# Fitting a helical minibinder to an Acinetobacter DUF3828 protein

The binder covers a surface of helices and loops on a DUF3828 domain-containing protein from Acinetobacter. In one area, a methionine and a leucine lie among glutamines, with a glutamate beside them. In another, a loop presents acidic side chains. The starting design, a minibinder of 91 residues, lays its helix 3 against the first area and its helix 4 against the second.

Target sequence: MIYHSKNTFKKIFLTTTILFSSSISFAEQCLSPQKLTEQMYKKHFSGRNDDVKPLASTSIQNLEKYLTKPLAKKIDNDNKCQTKTQMLCNLEFDILTDAQDSPEKPRYNITQISNTQVNVMISGVDYKKKITLKFAQENGCSKISDILYPTHQSLNHLLK

Starting binder sequence: DEHYDDFIRFLRRLFHGVHSRAFREAFAALEEAARDYQRDDDDQDRRHLKRRMRFLLRKLFDLADDHDGHHVSPRNRRTARRLLRELERAR

The two are predicted to dock like this:
């Protein structure tokens, strides 16, 4: 009877683990909604007195760093519309500030509300606006899927 | 019109020394759009002309930024946009 116990110990259930879970390492390149928002606004305001272009006027590749592909595509299409018509199309304001002019002495405060929402309070001389960023998962990373302005308009709705 | 003159005169001072062909064409287009805006009574036409004037002003800033040795301060950009808004609100 006891010689059966030696055969029982030869079961090899544990060798198949997970040691291959190293495939998860790609996720370490994703920023949280808070950090993505901080990076985006830091870049936006870092060179406002220099030749840093507004986010909405940048390439689709640069838009996709922060935005979901569907939203980035809508903005890129609006850029193409402006080039073709030589007039503003749907976007008549800065998508990150809801302003036509850069605020003087701008400050911003970023507050993550949830995994899908970040609030940005932008203030300056005679300027105060709350911008709401909505987030969705795209290829395992959080990206901005919509922007809500104080007028209750969404960026997706404005872009049609 | 005083608003048209104020706007265009300020822009000529602001962009002094910018000589590219693309810049001259965009500036001429902005002058024409602003004149048409002042003469047009139709609300839809005026809305389209606003979008055109705002685009052309942005294009002028972009073209000036690309011009070696030229820099437009944020204060001057705000002043130009304010003068455009004053023109847009004037009759």
């Amino acid at each position: 009877m006891i010689y059966h116990s030696k055969n029982t110990f030869k079961k090899i259930f544990l060798t198949t683990t997970i040691l291959f879970s190293s495939s998860i390492s790609f996720a370490e390149q994703c920023l949280s909604p808070q950090k993505l928002t901080e990076q985006m606004y830091k870049k936006h305001f870092s060179g406002r007195n220099d030749d840093v272009k507004p986010l909405a006027s940048t390439s689709i590749q640069n838009l996709e760093k922060y935005l979901t592909k569907p939203l980035a595509k809508k903005i890129d299409n609006d850029n193409k519309c402006q080039t073709k018509t030589q007039m503003l199309c749907n976007l008549e304001f800065d998508i990150l500030t809801d302003a036509q002019d850069s605020p003087e002495k701008p400050r911003y405060n970023i507050t993550q509300i949830s995994n899908t929402q970040v609030n940005v309070m932008i203030s300056g001389v005679d300027y105060k606006k709350k911008i709401t960023l909505k987030f969705a998962q795209e290829n395992g990373c959080s990206k901005i899927s919509d922007i809500l302005y104080p007028t209750h308009q969404s960026l997706n709705h404005l872009l049609k | 019109d005083e608003h048209y003159d104020d706007f265009i005169r300020f822009l000529r001072r602001l962009f002094h020394g910018v000589h590219s062909r693309a810049f001259r064409e965009a500036f001429a287009a902005l002058e024409e759009a602003a004149r048409d805006y002042q003469r047009d009574d139709d609300d839809q036409d005026r809305r389209h002309l606003k979008r055109r004037m705002r685009f052309l002003l942005r294009k002028l800033f972009d073209l000036a930024d690309d011009h070696d040795g030229h820099h437009v301060s944020p204060r001057n950009r705000r002043t130009a946009r304010r003068l455009l808004r004053e023109l847009e609100r004037a009759r």

The structures and effects on binding described here are a prediction model's presumably sensible estimates, and none has been measured. Each mutant is made from, and compared with, the best design so far, called the current lead.

## The contact faces of helices 3 and 4

The binder substitutions K59R and R78M are together computed to be unfavorable. On helix 3, K59 hydrogen bonds to target Q86, which the arginine only grazes. On helix 4, R78 rests against target D101 and E104 and forms a salt bridge with E104. Methionine still touches E104 but has no charge to pair with it. Either lost polar contact could explain the result, and the starting design remains the current lead.

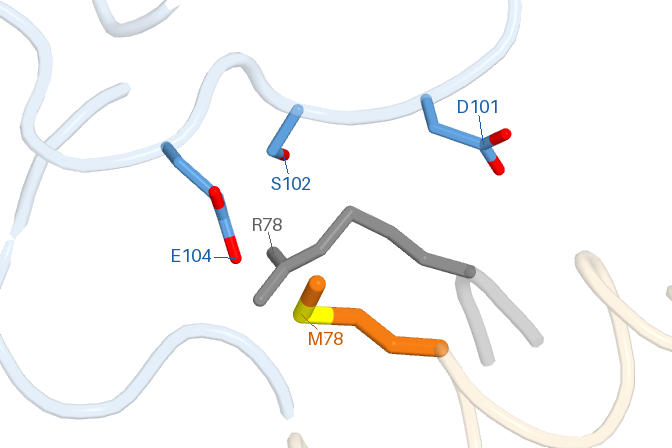
Binder R78M is shown near target D101, S102 and E104, with the old side chain in gray, the new one in orange and target residues in blue. Each close-up shows one of several predicted models, with close polar atoms joined by dashes; the text follows the consensus of the predictions, so the two can differ.

With R51I and P74I, predicted binding is greatly reduced. In the current lead, R51 lies along target M87, L88 and E92, makes a backbone hydrogen bond with L88 and pairs its charge with E92. Binder P74, on helix 4, touches target N49. The model cannot place the mutant reliably, so its contacts are unknown. Isoleucine lacks the reach and charge of R51, though the proline replacement may also contribute.

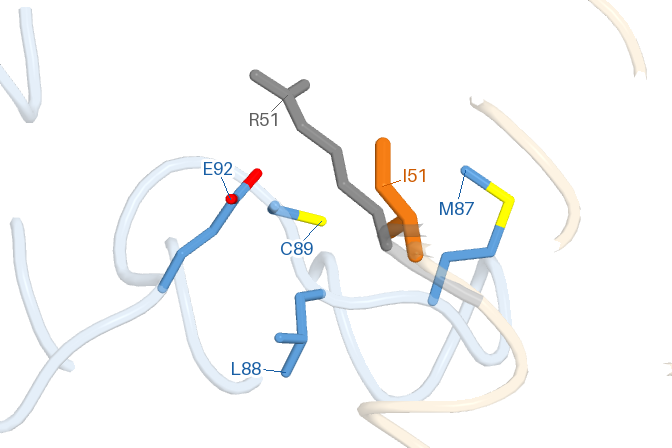
Binder R51I is shown beside target M87, L88, C89 and E92.

The mutant carrying R52Y and R78Q comes out far behind in the prediction. Binder R52 normally donates a hydrogen bond to the backbone of target Q86, while R78 pairs with target E104. With both replaced, no dependable arrangement of the complex emerges, perhaps because each helix loses an attachment point.

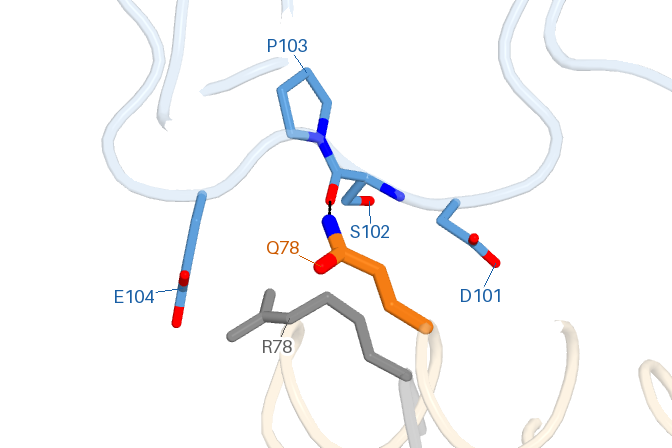
Binder R78Q is shown with target D101, S102, P103 and E104.

Pairing R52Y with R78S also makes the design much less likely to bind, by the model. Its position on the target is again uncertain. Neither serine nor glutamine supplies a positive charge for the acidic loop, but both mutants share R52Y, so the loss cannot be assigned to position 78 alone.

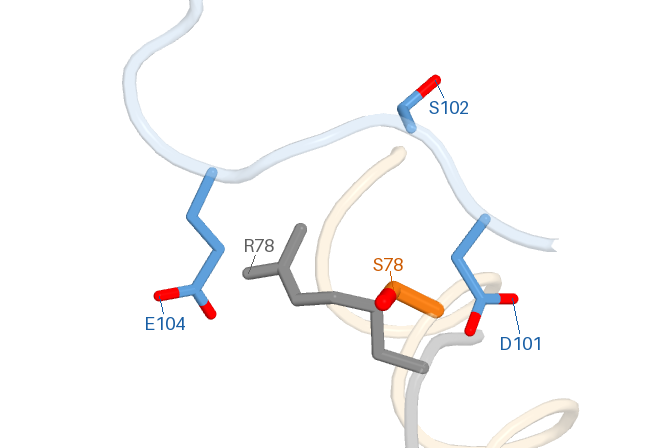
Binder R78S is shown near target D101, S102 and E104.

With R51K and F55Y, predicted binding is improved. Binder F55 sits against target Q82, Q86, M87 and L88. Tyrosine preserves that packing and adds a hydrogen bond to Q86, and a ring with a polar tip plausibly suits this mixture of nonpolar and amide side chains. K51 retains the arginine's packing and backbone hydrogen bond, although the salt bridge to target E92 is absent in this structure. The tyrosine's new bond is an attractive explanation, but the substitutions are not tested separately. Both enter the current lead.

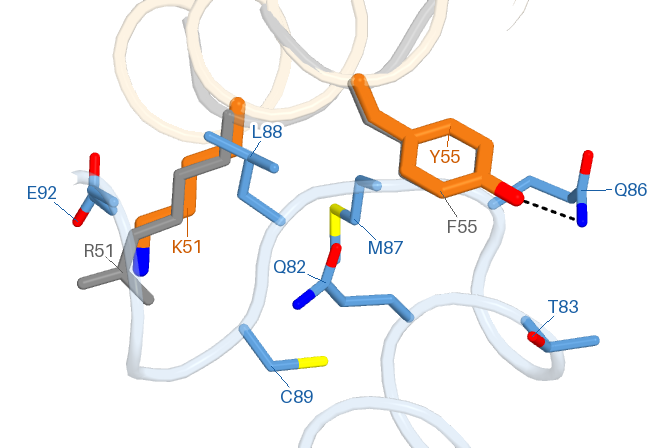
Binder F55Y and R51K are shown with target Q82, Q86, M87, L88 and E92.

The helix 4 substitutions R77E and R85Y give weaker predicted binding and are not kept. Position 77 has no persistent target contact with either side chain. R85 forms a salt bridge with target D101, whereas tyrosine finds no regular partner. That loss may matter, as may making the helix less positive near an acidic surface.

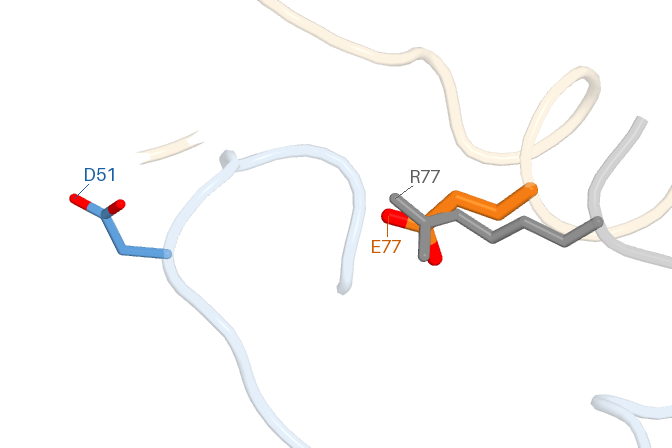
Binder R77E is shown near target D51.

H48R combined with Y55I is computed to be strongly unfavorable. Binder H48 only brushes target M87 in the current lead, while Y55 packs broadly and hydrogen bonds to target Q86. The mutant has no trustworthy modelled placement. Isoleucine offers neither a flat ring nor a hydroxyl, which is a plausible cause, although an effect of R48 in the binder cannot be excluded.

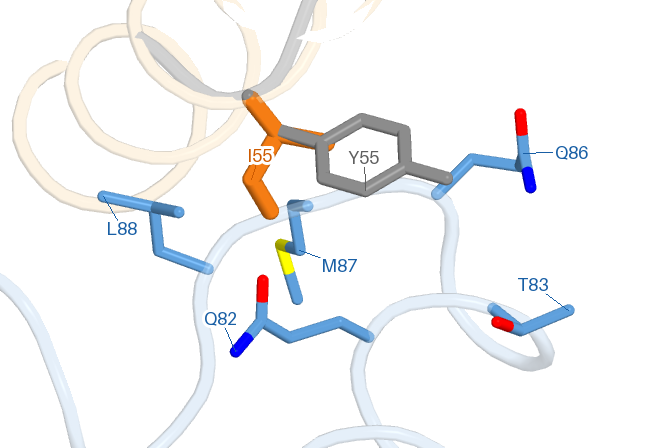
Binder Y55I is superimposed on the earlier design's pose, beside target Q82, Q86, M87 and L88.

## Helix 4 and the loop before it

H71Y leaves predicted binding essentially unchanged. The histidine, in the binder loop between helices 3 and 4, makes only glancing contact with target N49 and D51, and tyrosine makes no lasting contact. Little appears to be at stake here in this structure, and the current lead keeps H71.

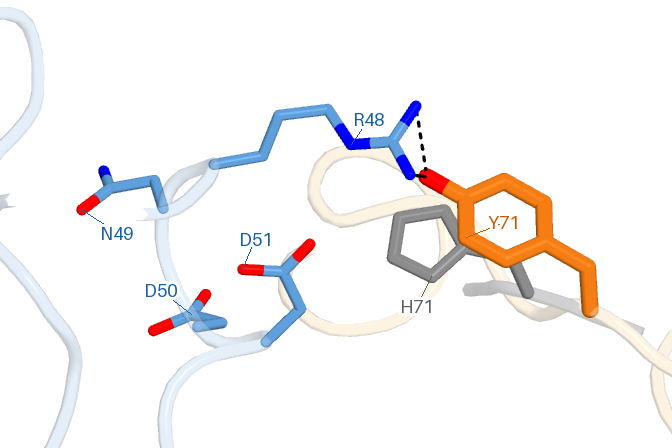
Binder H71Y is shown near target R48, N49, D50 and D51.

The mutant with R75L and R81A comes out about level in the prediction and is not carried forward. Position 75 has no consistent target partner before or after. R81 packs against target D101 and forms a salt bridge with it, while alanine scarcely reaches it. The bridge may be dispensable because binder R85 can pair with the same aspartate.

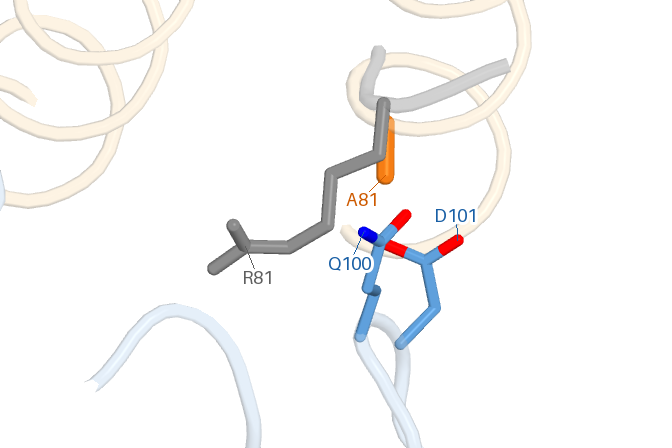
Binder R81A is shown with target Q100 and D101.

With R77I alone, predicted binding is stronger. Where arginine has no stable contact, isoleucine settles against target D51, and a salt bridge appears elsewhere between binder D62 and target K53. A nonpolar side chain can pack against the carbon atoms of even an acidic residue, and this compact one may help the binder seat itself. I77 joins K51 and Y55 in the current lead.

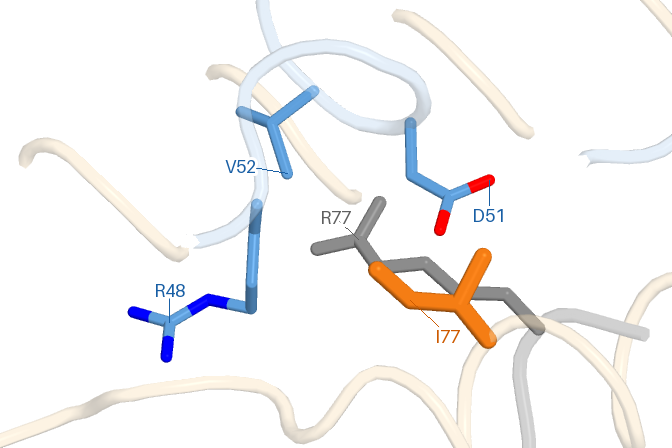
Binder R77I is shown beside target R48, D51 and V52.

## The C-terminal part of helix 3

F61I comes out far behind in the prediction. Binder F61 only skims target V52, and isoleucine has no sustained target contact, a difference that seems too small to explain the outcome. However, the whole binder shifts. Its R54 gains a salt bridge to target E92 and a hydrogen bond to that residue's backbone, its R78 trades packing on target E104 for D50, and its D62 loses the bridge to target K53. The phenylalanine may therefore support the shape or orientation of the binder, and it is retained.

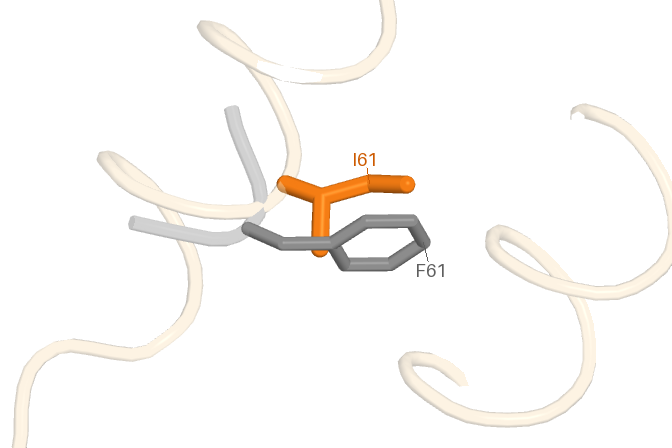
Binder F61I is shown, with no target residue close enough to be drawn.

R9D and D65A together are computed to be roughly neutral. Position 9, on helix 1, does not engage the target in either form. D65 forms a salt bridge with target R48 and touches V52, and alanine gives up both interactions. The contacts do not explain why this costs so little. The current lead stays as it is.

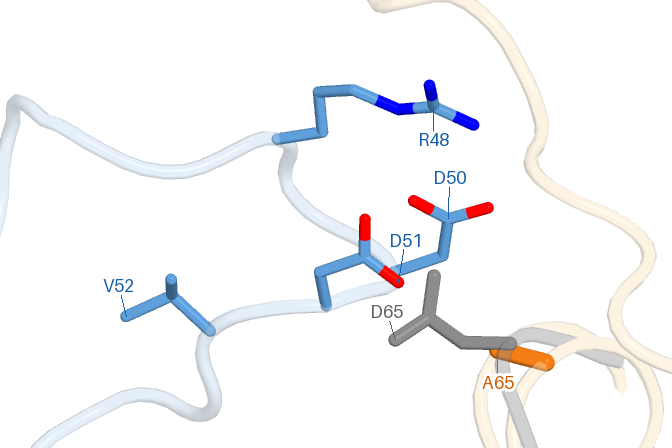
Binder D65A is shown with target R48, D50, D51 and V52.

## The start of helix 4 and the periphery

H71Y together with P74R makes the design more likely to bind, by the model. In the current lead, H71 now hydrogen bonds to target R48, and P74 rests against the same residue. In the mutant, Y71 packs against R48, while R74 hydrogen bonds to the backbone of target G47 and forms salt bridges with target D50 and D51. Binder F61 also gains packing on target V52, and binder R78 a hydrogen bond to the backbone of target P103.

Arginine is well suited to neighboring carboxylates and a backbone carbonyl, because its charged tip donates hydrogen bonds in several directions. The neutral result for H71Y alone points toward R74, but it comes from a design without I77, so the tyrosine may contribute here. Both substitutions are carried forward.

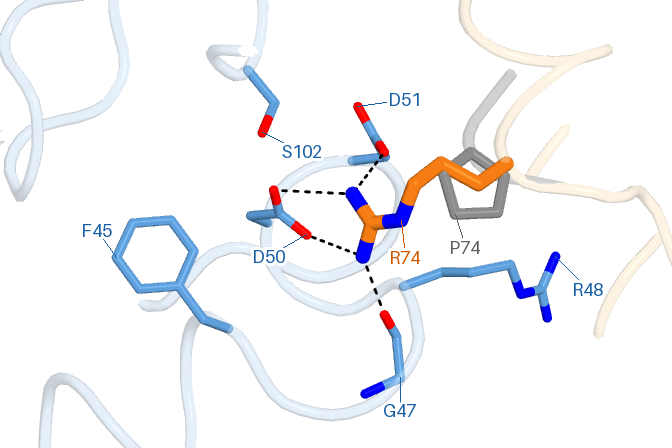
Binder P74R is shown among target F45, G47, R48, D50, D51 and S102.

With Y55S and R78H, predicted binding is much weaker. By this stage R78 forms salt bridges with target D50 and D51, hydrogen bonds to S102 and the backbone of P103, and lies against E104. Histidine is shorter and mostly uncharged, and serine at 55 cannot cover the surface that tyrosine does. The model finds no convincing complex, and either substitution or both could be responsible.

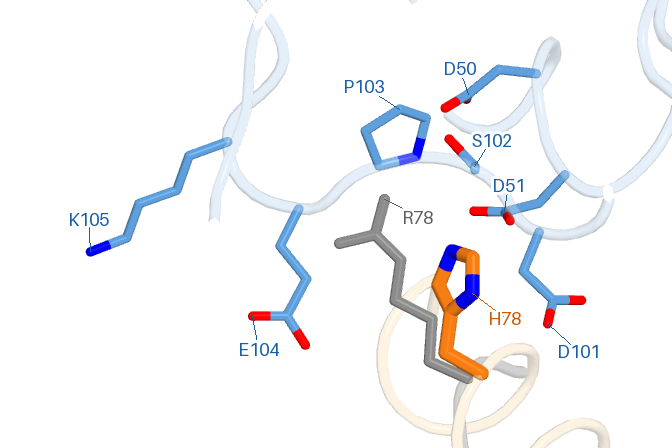
Binder R78H is superimposed on the earlier design's pose, near target D50, D51, S102, P103 and E104.

After Q38L, predicted binding is about the same. This helix 2 position makes no regular contact with the target as either glutamine or leucine, which probably explains the indifference. The substitution is not adopted.

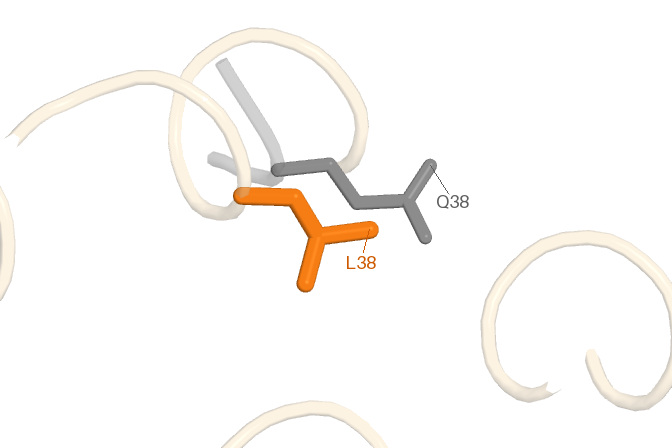
Binder Q38L is shown, with no target residue near enough to appear.

## What the target asks of a binder

The best design overall carries R51K, F55Y, H71Y, P74R and R77I. It comes out far ahead of the starting design in the prediction, and its interface is modelled with confidence.

Final binder sequence: DEHYDDFIRFLRRLFHGVHSRAFREAFAALEEAARDYQRDDDDQDRRHLKKRMRYLLRKLFDLADDHDGHYVSRRNIRTARRLLRELERAR

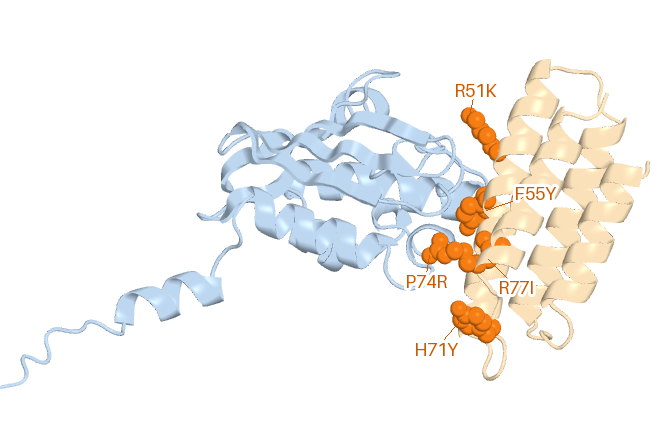
The final complex is shown with the target in pale blue, the binder in pale orange and the side chains that differ from the start as orange spheres.

On helix 3, the predictions favor an aromatic residue at 55, preferably tyrosine, against target Q82, Q86, M87 and L88. They favor it alongside a long, positive side chain at 51, where lysine packs on target M87 and L88 and, in the final complex, pairs with E92. Binder R52 and K59 add hydrogen bonds to target Q86. Phenylalanine is strongly preferred to isoleucine at 61, despite its modest direct contact.

On helix 4, the predictions favor arginines at 74 and 78, facing target D50 and D51. Nearby, isoleucine at 77 and the loop tyrosine at 71 pack around target R48. Some salt bridges seem optional, since mutants lacking those of binder D65 or R81 fare about as well as their parents.

The changes to avoid are those that remove the rings at 55 and 61 or the positive charges at 51, 52 and 78, along with making helix 4 more acidic through 77 and 85. Apart from F61I, these warnings come from paired substitutions, so they apply more firmly to the combinations than to any single position.